The target was a bacterial DUF2750 domain-containing protein.

Target sequence: MSVAGAQAEAFYSELLDGGAVFTVRDDRGYPAPQNGSGQRAQPFWSKRSRAEHIVDSVPAYGGFDVVEIDGERWRERWLPGLEKDGIHVGLNWSGDDATGYDLPPADVLRNLDARAGSLD

Starting nanobody, numbered sequentially along the chain: QVQLQESGGGLVQAGGSLRLSCTTSGFNFSKADLSWFRQAPGEEREFVGAISSSGDKTDYADSVKGRFTISRDNAKNTFYLQMNSLKTEDTAVYYCAKLFFFFTSATPDEVQYWGQGTQVTVSS

Co-folded model of the target and the binder:
Amino acid sequence: MSVAGAQAEAFYSELLDGGAVFTVRDDRGYPAPQNGSGQRAQPFWSKRSRAEHIVDSVPAYGGFDVVEIDGERWRERWLPGLEKDGIHVGLNWSGDDATGYDLPPADVLRNLDARAGSLD
Amino acid sequence: QVQLQESGGGLVQAGGSLRLSCTTSGFNFSKADLSWFRQAPGEEREFVGAISSSGDKTDYADSVKGRFTISRDNAKNTFYLQMNSLKTEDTAVYYCAKLFFFFTSATPDEVQYWGQGTQVTVSS
């Protein structure tokens, strides 16, 4: 499993356990960088420490503040809003360039529902 | 690149009227839920009002209800705040904002993109 794959898998289990997601913002708002194909994605982390590490270690992120979002509100409000805007969810981006997988919000919801169901 | 640019701010006497405009680029305006916020010196940014992407839902802070009207022109990618019966308490920097989703009494945390701000000063 690649590092990106491992971090994406950890996203779901950590979110289900901790009940929150984390993202970053500055005075202009929440970044949604484009990948090489032009697809925008907003980065999210499943632990505050993951987001803080990126802010502390990746120069492009050094000017941002970490923001906590309640997991239920994220699912019910943020993910539908991102879907409406055509913005993907970045999943626990890591490393020197803060890279990793991104998925449509609908796929993230489906993956969360599948994992929550297996815990029952 | 996302941009929101306010215009129309200035000095106005109490009881007067002023219309703010917000022009936008870098996102799909017709699908966007939009809001005005304001910030007085030394205060937190506060919600003024919001309008849904279709224009069928609006919400206003109690302090401005009946005096302020939000509207949008999807053909011009432009969003407006009509301010009537202005009071000295309305003195603030006014920000247009793109929300992640429409919700009554939106908070600054729910703002996806902020404008640069325009000063409104209401003199007695």

All structures and outcomes here came from computation, and none was measured in an experiment.

## Mutant 1: p.Ser105Gly

Ser105, in the binder's CDR3, had no consistent contact with the target. Predicted affinity after p.Ser105Gly stood above that of the starting design, and this mutant became the reference, the design on which further changes were built. Glycine found no partner either, so the contacts did not explain the gain.

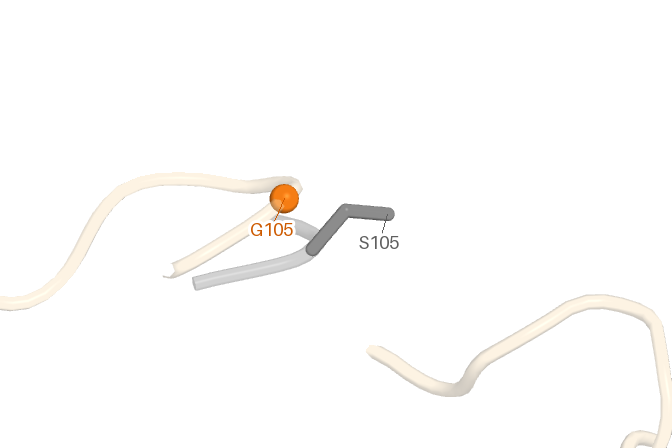
The p.Ser105Gly site, with the old side chain gray and the new one orange; target residues, blue in close-ups, are too distant to appear here. Only one of the repeated predictions is pictured each time, with dashes for its possible hydrogen bonds; the text goes by what most predictions agree on, which may be fewer bonds.

## Mutant 2: p.Glu110Ala

Glu110 in CDR3 formed a salt bridge with Arg73, on a target helix. When p.Glu110Ala was tried, modelled binding dropped steeply, and the change was discarded. The nanobody could no longer be placed reliably on the target, probably because a methyl group offered the arginine neither charge nor reach.

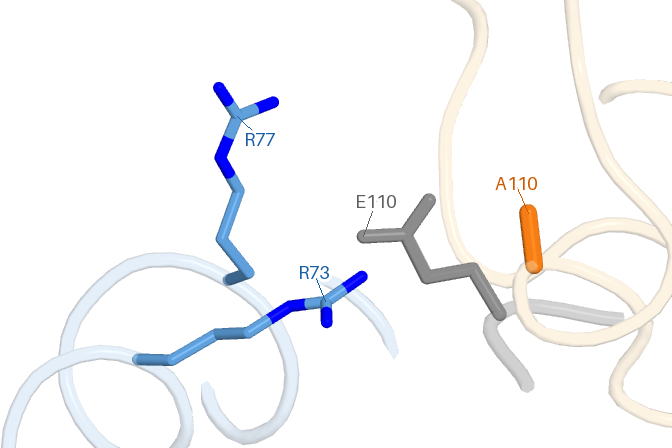
Close-up of p.Glu110Ala with target Arg73 and Arg77.

## Mutant 3: p.Asp33Tyr

Asp33 in CDR1 paired its charge with the target's Lys84. Adding p.Asp33Tyr was expected to make binding much weaker, so the aspartate stayed. No convincing arrangement of the complex emerged. A neutral ring could not replace the salt bridge, and its bulk may also have crowded the lysine.

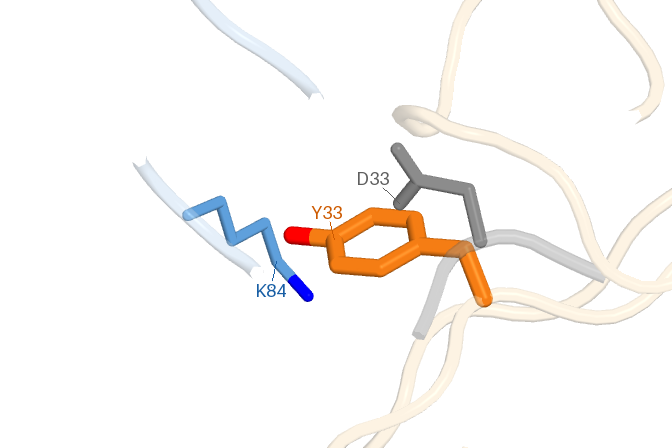
The p.Asp33Tyr change beside target Lys84.

## Mutant 4: p.Gln112Ile

Gln112 in CDR3 was hydrogen-bonded to target Tyr30, main chain to main chain. Once p.Gln112Ile was introduced, the computed interaction weakened sharply, and the reference was retained. The mutant's position on the target was uncertain. Although a backbone bond might seem indifferent to the side chain, branching at the beta carbon may have disturbed its geometry, or the glutamine amide may itself have mattered.

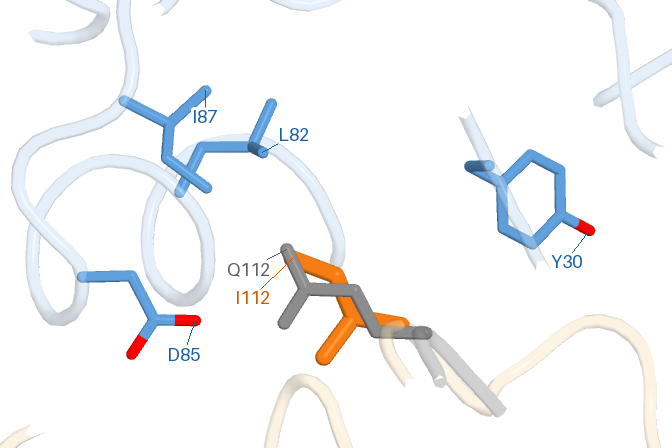
View of p.Gln112Ile among target Tyr30, Leu82, Asp85 and Ile87.

## Mutant 5: p.Glu110Trp

This change put a large aromatic residue in place of CDR3's Glu110, the salt-bridge partner of target Arg73. With p.Glu110Trp, the binder was predicted to grip the target less well, and glutamate was kept. The tryptophan only grazed Arg73. The penalty was smaller than with alanine, perhaps because the ring supplied some surface, but both results pointed to a need for the negative charge.

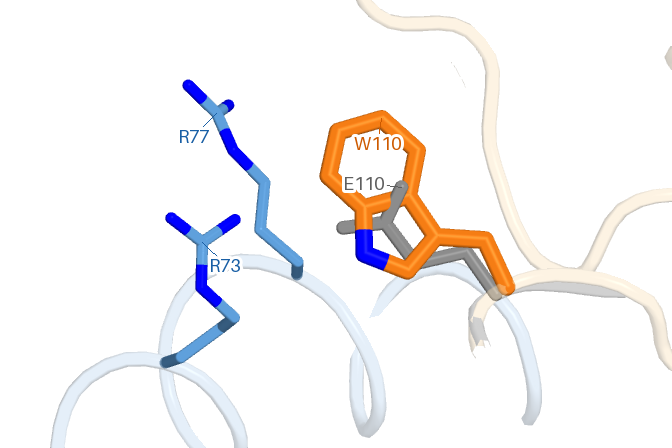
Close-up of p.Glu110Trp with target Arg73 and Arg77.

## Mutant 6: p.Lys31Gln

Lys31 in CDR1 used its backbone to hydrogen-bond to target Lys84. Predicted affinity after p.Lys31Gln stood about level with that of the reference, and the change was not adopted. Gln31 made the same bond, suggesting that the side chain mattered little. Elsewhere, binder Ser53 lost its hydrogen bond to target Lys84 and binder Phe100 came away from target Gln42, at no evident net cost.

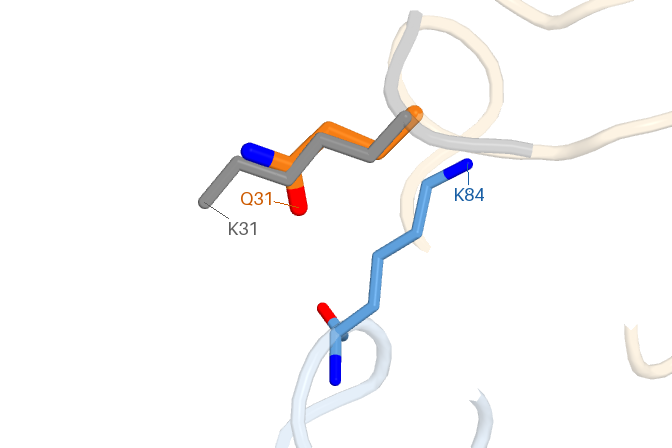
The p.Lys31Gln change beside target Lys84.

## Mutant 7: p.Lys98Arg

Lys98, at the base of CDR3, made a salt bridge with Asp85 in a helical part of the target. On trying p.Lys98Arg, modelled binding fell a long way, so lysine remained. The prediction gave no dependable binding orientation. Since the positive charge was conserved, the likely trouble was shape: arginine is longer and ends in a broad, flat group that may not have fitted.

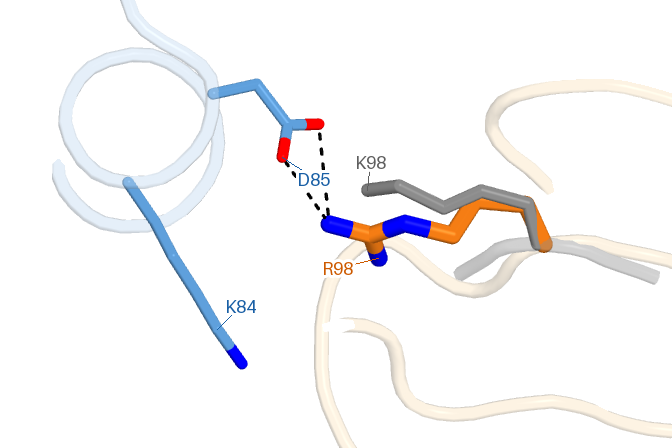
View of p.Lys98Arg with target Lys84 and Asp85.

## Mutant 8: p.Phe100Val

Phe100 in CDR3 lay against the target's Tyr30, Gln42, Trp78 and Leu82. Adding p.Phe100Val was predicted to make binding much tighter, and this mutant, which also carried Gly105, became the reference. Valine rested on just Trp78 and Leu82. The phenyl ring had probably been too large for the site, whereas a compact aliphatic group could cover the hydrophobic patch without crowding its surroundings.

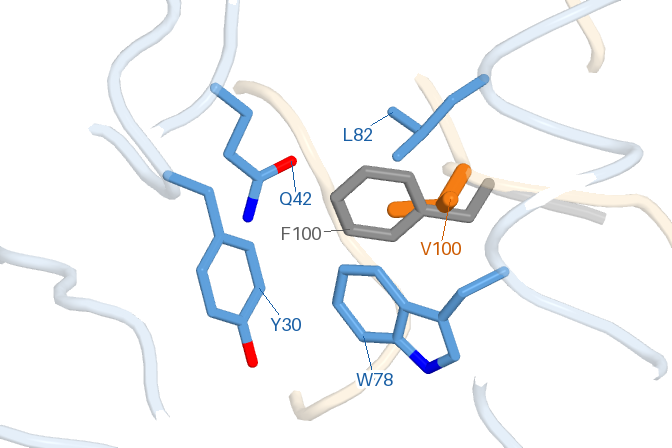
The p.Phe100Val change among target Tyr30, Gln42, Trp78 and Leu82.

## Mutant 9: p.Phe103Ser

In the reference, Phe103 of CDR3 only brushed target Arg73 and Arg77. Once p.Phe103Ser was introduced, the computed interaction strengthened, and the change was carried forward into a new reference. Serine kept a glancing contact with Arg77. A small polar residue plausibly suited this charged edge better than a hydrophobic ring with little to lie against.

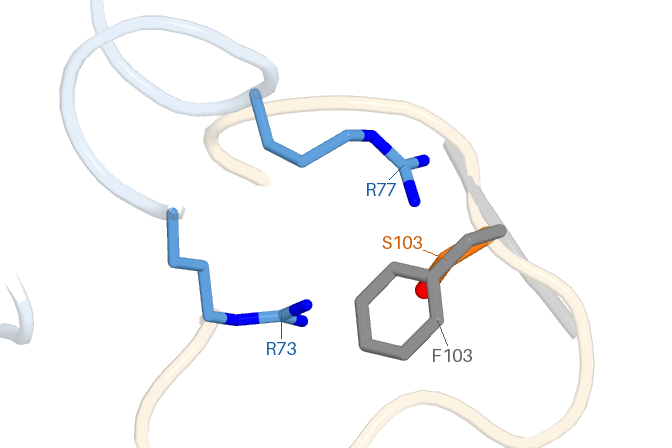
Close-up of p.Phe103Ser with target Arg73 and Arg77.

## Mutant 10: p.Ser103Asp

The newly placed Ser103 in CDR3 made only light contact with target Arg77. With p.Ser103Asp, the binder's predicted grip was about the same, and serine was kept. Aspartate formed salt bridges with both Arg73 and Arg77 of the target. The cost of stripping water from the charged groups may have cancelled their attraction, as often happens at exposed sites.

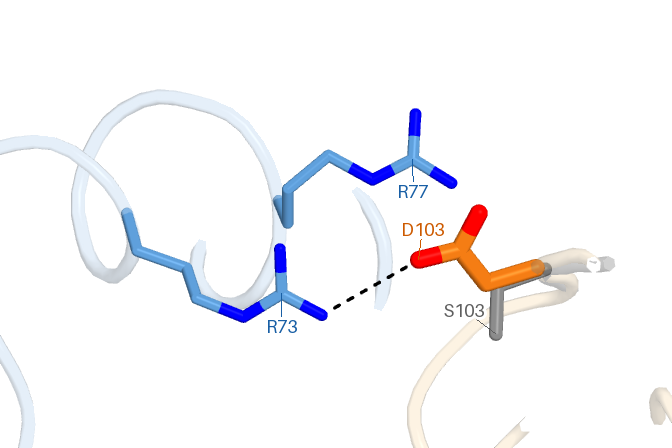
View of p.Ser103Asp with target Arg73 and Arg77.

## Mutant 11: p.Phe101Asp

Phe101 in CDR3 nestled against Arg73, Arg77 and Trp78 on the target's helical surface. Predicted affinity after p.Phe101Asp stood far below that of the reference, which was left unchanged. Aspartate scarcely reached target Arg77 and Gly81. Binder Val100 also parted from target Leu82, and the backbone of binder Phe102 lost its hydrogen bond to Arg77. Despite the nearby positive charges, this spot seemed to need a broad nonpolar face that also steadied the neighbouring residues.

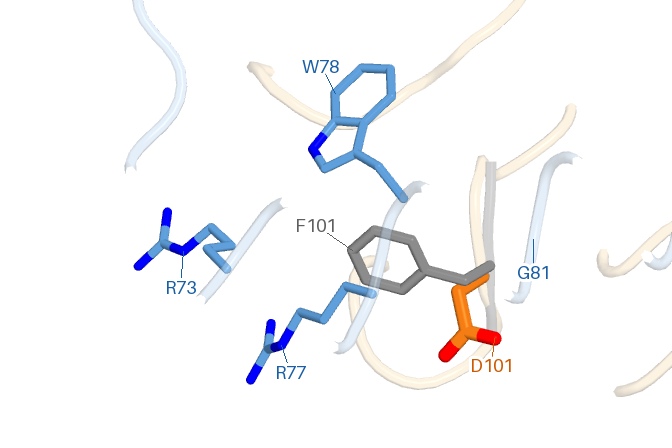
The p.Phe101Asp change among target Arg73, Arg77, Trp78 and Gly81.

## Mutant 12: p.Asp109Val

Asp109 in CDR3 formed a salt bridge with Arg25 on a target strand, while its backbone hydrogen-bonded to target Tyr30. When p.Asp109Val was tried, modelled binding dropped heavily, and the change was set aside. Valine held no lasting contact. Binder Glu110 gained a salt bridge with target Arg77 and leaned on that residue and Trp78, but binder Val100, Phe101 and Phe102 lost their respective links to target Leu82, Trp78 and Arg77. Removing the anchor apparently let the loop shift.

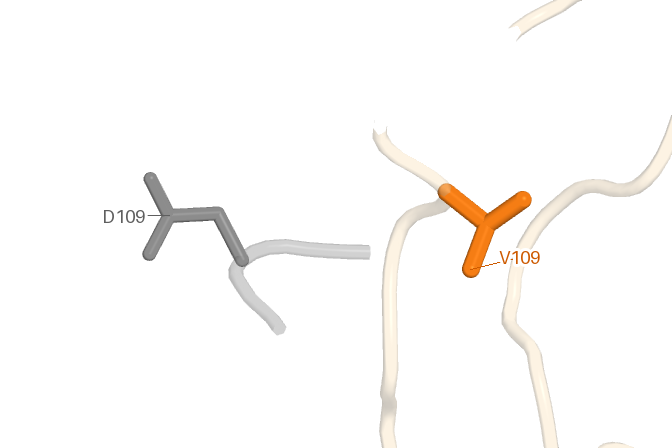
The p.Asp109Val site, with the old binder overlaid on the new pose and no target residue near enough to draw.

## Mutant 13: p.Val100Ile

Val100 in CDR3 sat against target Trp78 and Leu82. Adding p.Val100Ile was expected to make little difference to binding, so valine stayed. Isoleucine kept both contacts and also reached target Tyr30. Phenylalanine had touched Tyr30 too, so that contact seemed less important than having a beta-branched aliphatic side chain of modest size.

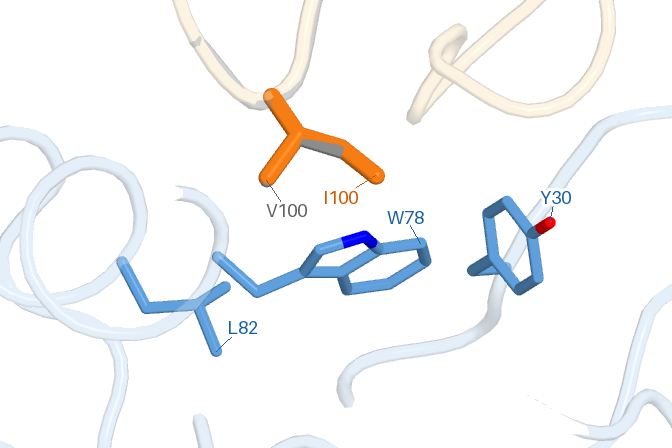
Close-up of p.Val100Ile with target Tyr30, Trp78 and Leu82.

## Mutant 14: p.Phe101Asn

Here a neutral amide replaced the CDR3 ring that lay across target Arg73, Arg77 and Trp78. Once p.Phe101Asn was introduced, the computed interaction weakened, and phenylalanine was retained. Asparagine hydrogen-bonded to the backbone of Arg77, and binder Glu110 gained a salt bridge to the same arginine, but binder Val100 lost touch with target Leu82. These polar contacts may explain why it fared less badly than aspartate, though they apparently could not replace the ring's packing.

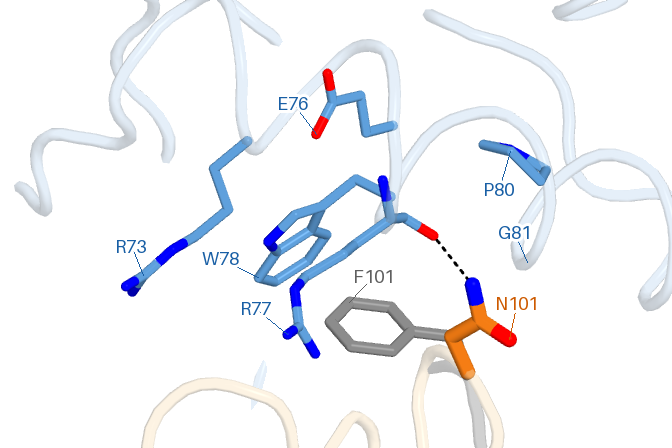
View of p.Phe101Asn with target residues including Arg73, Arg77, Trp78 and Gly81.

## Mutant 15: p.Tyr113Glu

Tyr113, at the end of CDR3, skimmed the target's loop residues Arg28, Tyr30, Ala32, Arg40 and Ile87. With p.Tyr113Glu, the binder was predicted to hold the target about as well as before, and the reference stood. Glutamate made a salt bridge with Arg40, which seemed an even trade for the ring's diffuse contacts.

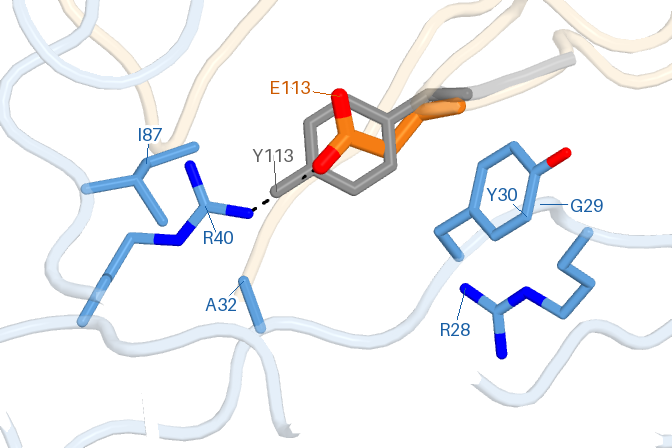
The p.Tyr113Glu change among target Arg28, Gly29, Tyr30, Ala32, Arg40 and Ile87.

## Mutant 16: p.Asp109Tyr

Tyrosine took the place of CDR3's Asp109, which engaged target Arg25 through its charge and target Tyr30 through its backbone. Predicted affinity after p.Asp109Tyr stood below that of the reference, and aspartate was kept. Tyrosine found no stable partner. The backbone of binder Pro108 gained a hydrogen bond to target Arg73 and binder Glu110 settled against target Trp78, while binder Phe102 lost its backbone bond to target Arg77. Losing the aspartate's interactions was again the likely cause, though the contacts did not clearly show why tyrosine cost less than valine.

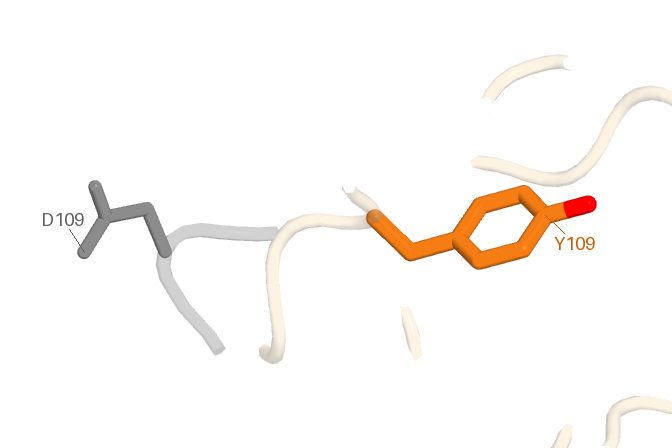
The p.Asp109Tyr site, with the old binder overlaid on the new pose and no target residue near enough to draw.

## The best design and what the target favored

The best design overall was mutant 9, carrying p.Phe100Val + p.Phe103Ser + p.Ser105Gly. Its predicted binding was far better than that of the start, and its interface was modelled with confidence.

Final sequence: QVQLQESGGGLVQAGGSLRLSCTTSGFNFSKADLSWFRQAPGEEREFVGAISSSGDKTDYADSVKGRFTISRDNAKNTFYLQMNSLKTEDTAVYYCAKLVFFSTGATPDEVQYWGQGTQVTVSS

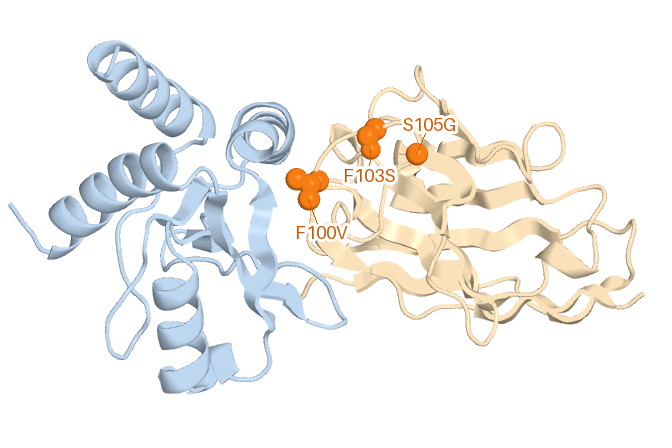
The whole final complex, with the target pale blue, the binder pale orange and the side chains that differ from the start as orange spheres.

The predictions favored a snug hydrophobic centre on the target's Trp78 and Leu82, with valine or isoleucine at binder position 100 and phenylalanine at 101. Around it they favored closely matched charges: binder Asp33, Lys98, Asp109 and Glu110 facing target Lys84, Asp85, Arg25 and Arg73, respectively. Binder Gln112 and the framework's Trp114 added main-chain bonds to target Tyr30 and Arg28. Glutamine was strongly preferred to isoleucine at 112, while 114 was never varied.

At the binder's margins, the predictions preferred serine or aspartate at 103 and glycine at 105, and tolerated the changes at 31 and 113. They argued against an aromatic ring at 100, a small polar residue at 101, and every tested replacement of those salt-bridging residues, even arginine for lysine. Extra salt bridges at the rim brought no predicted gain in affinity.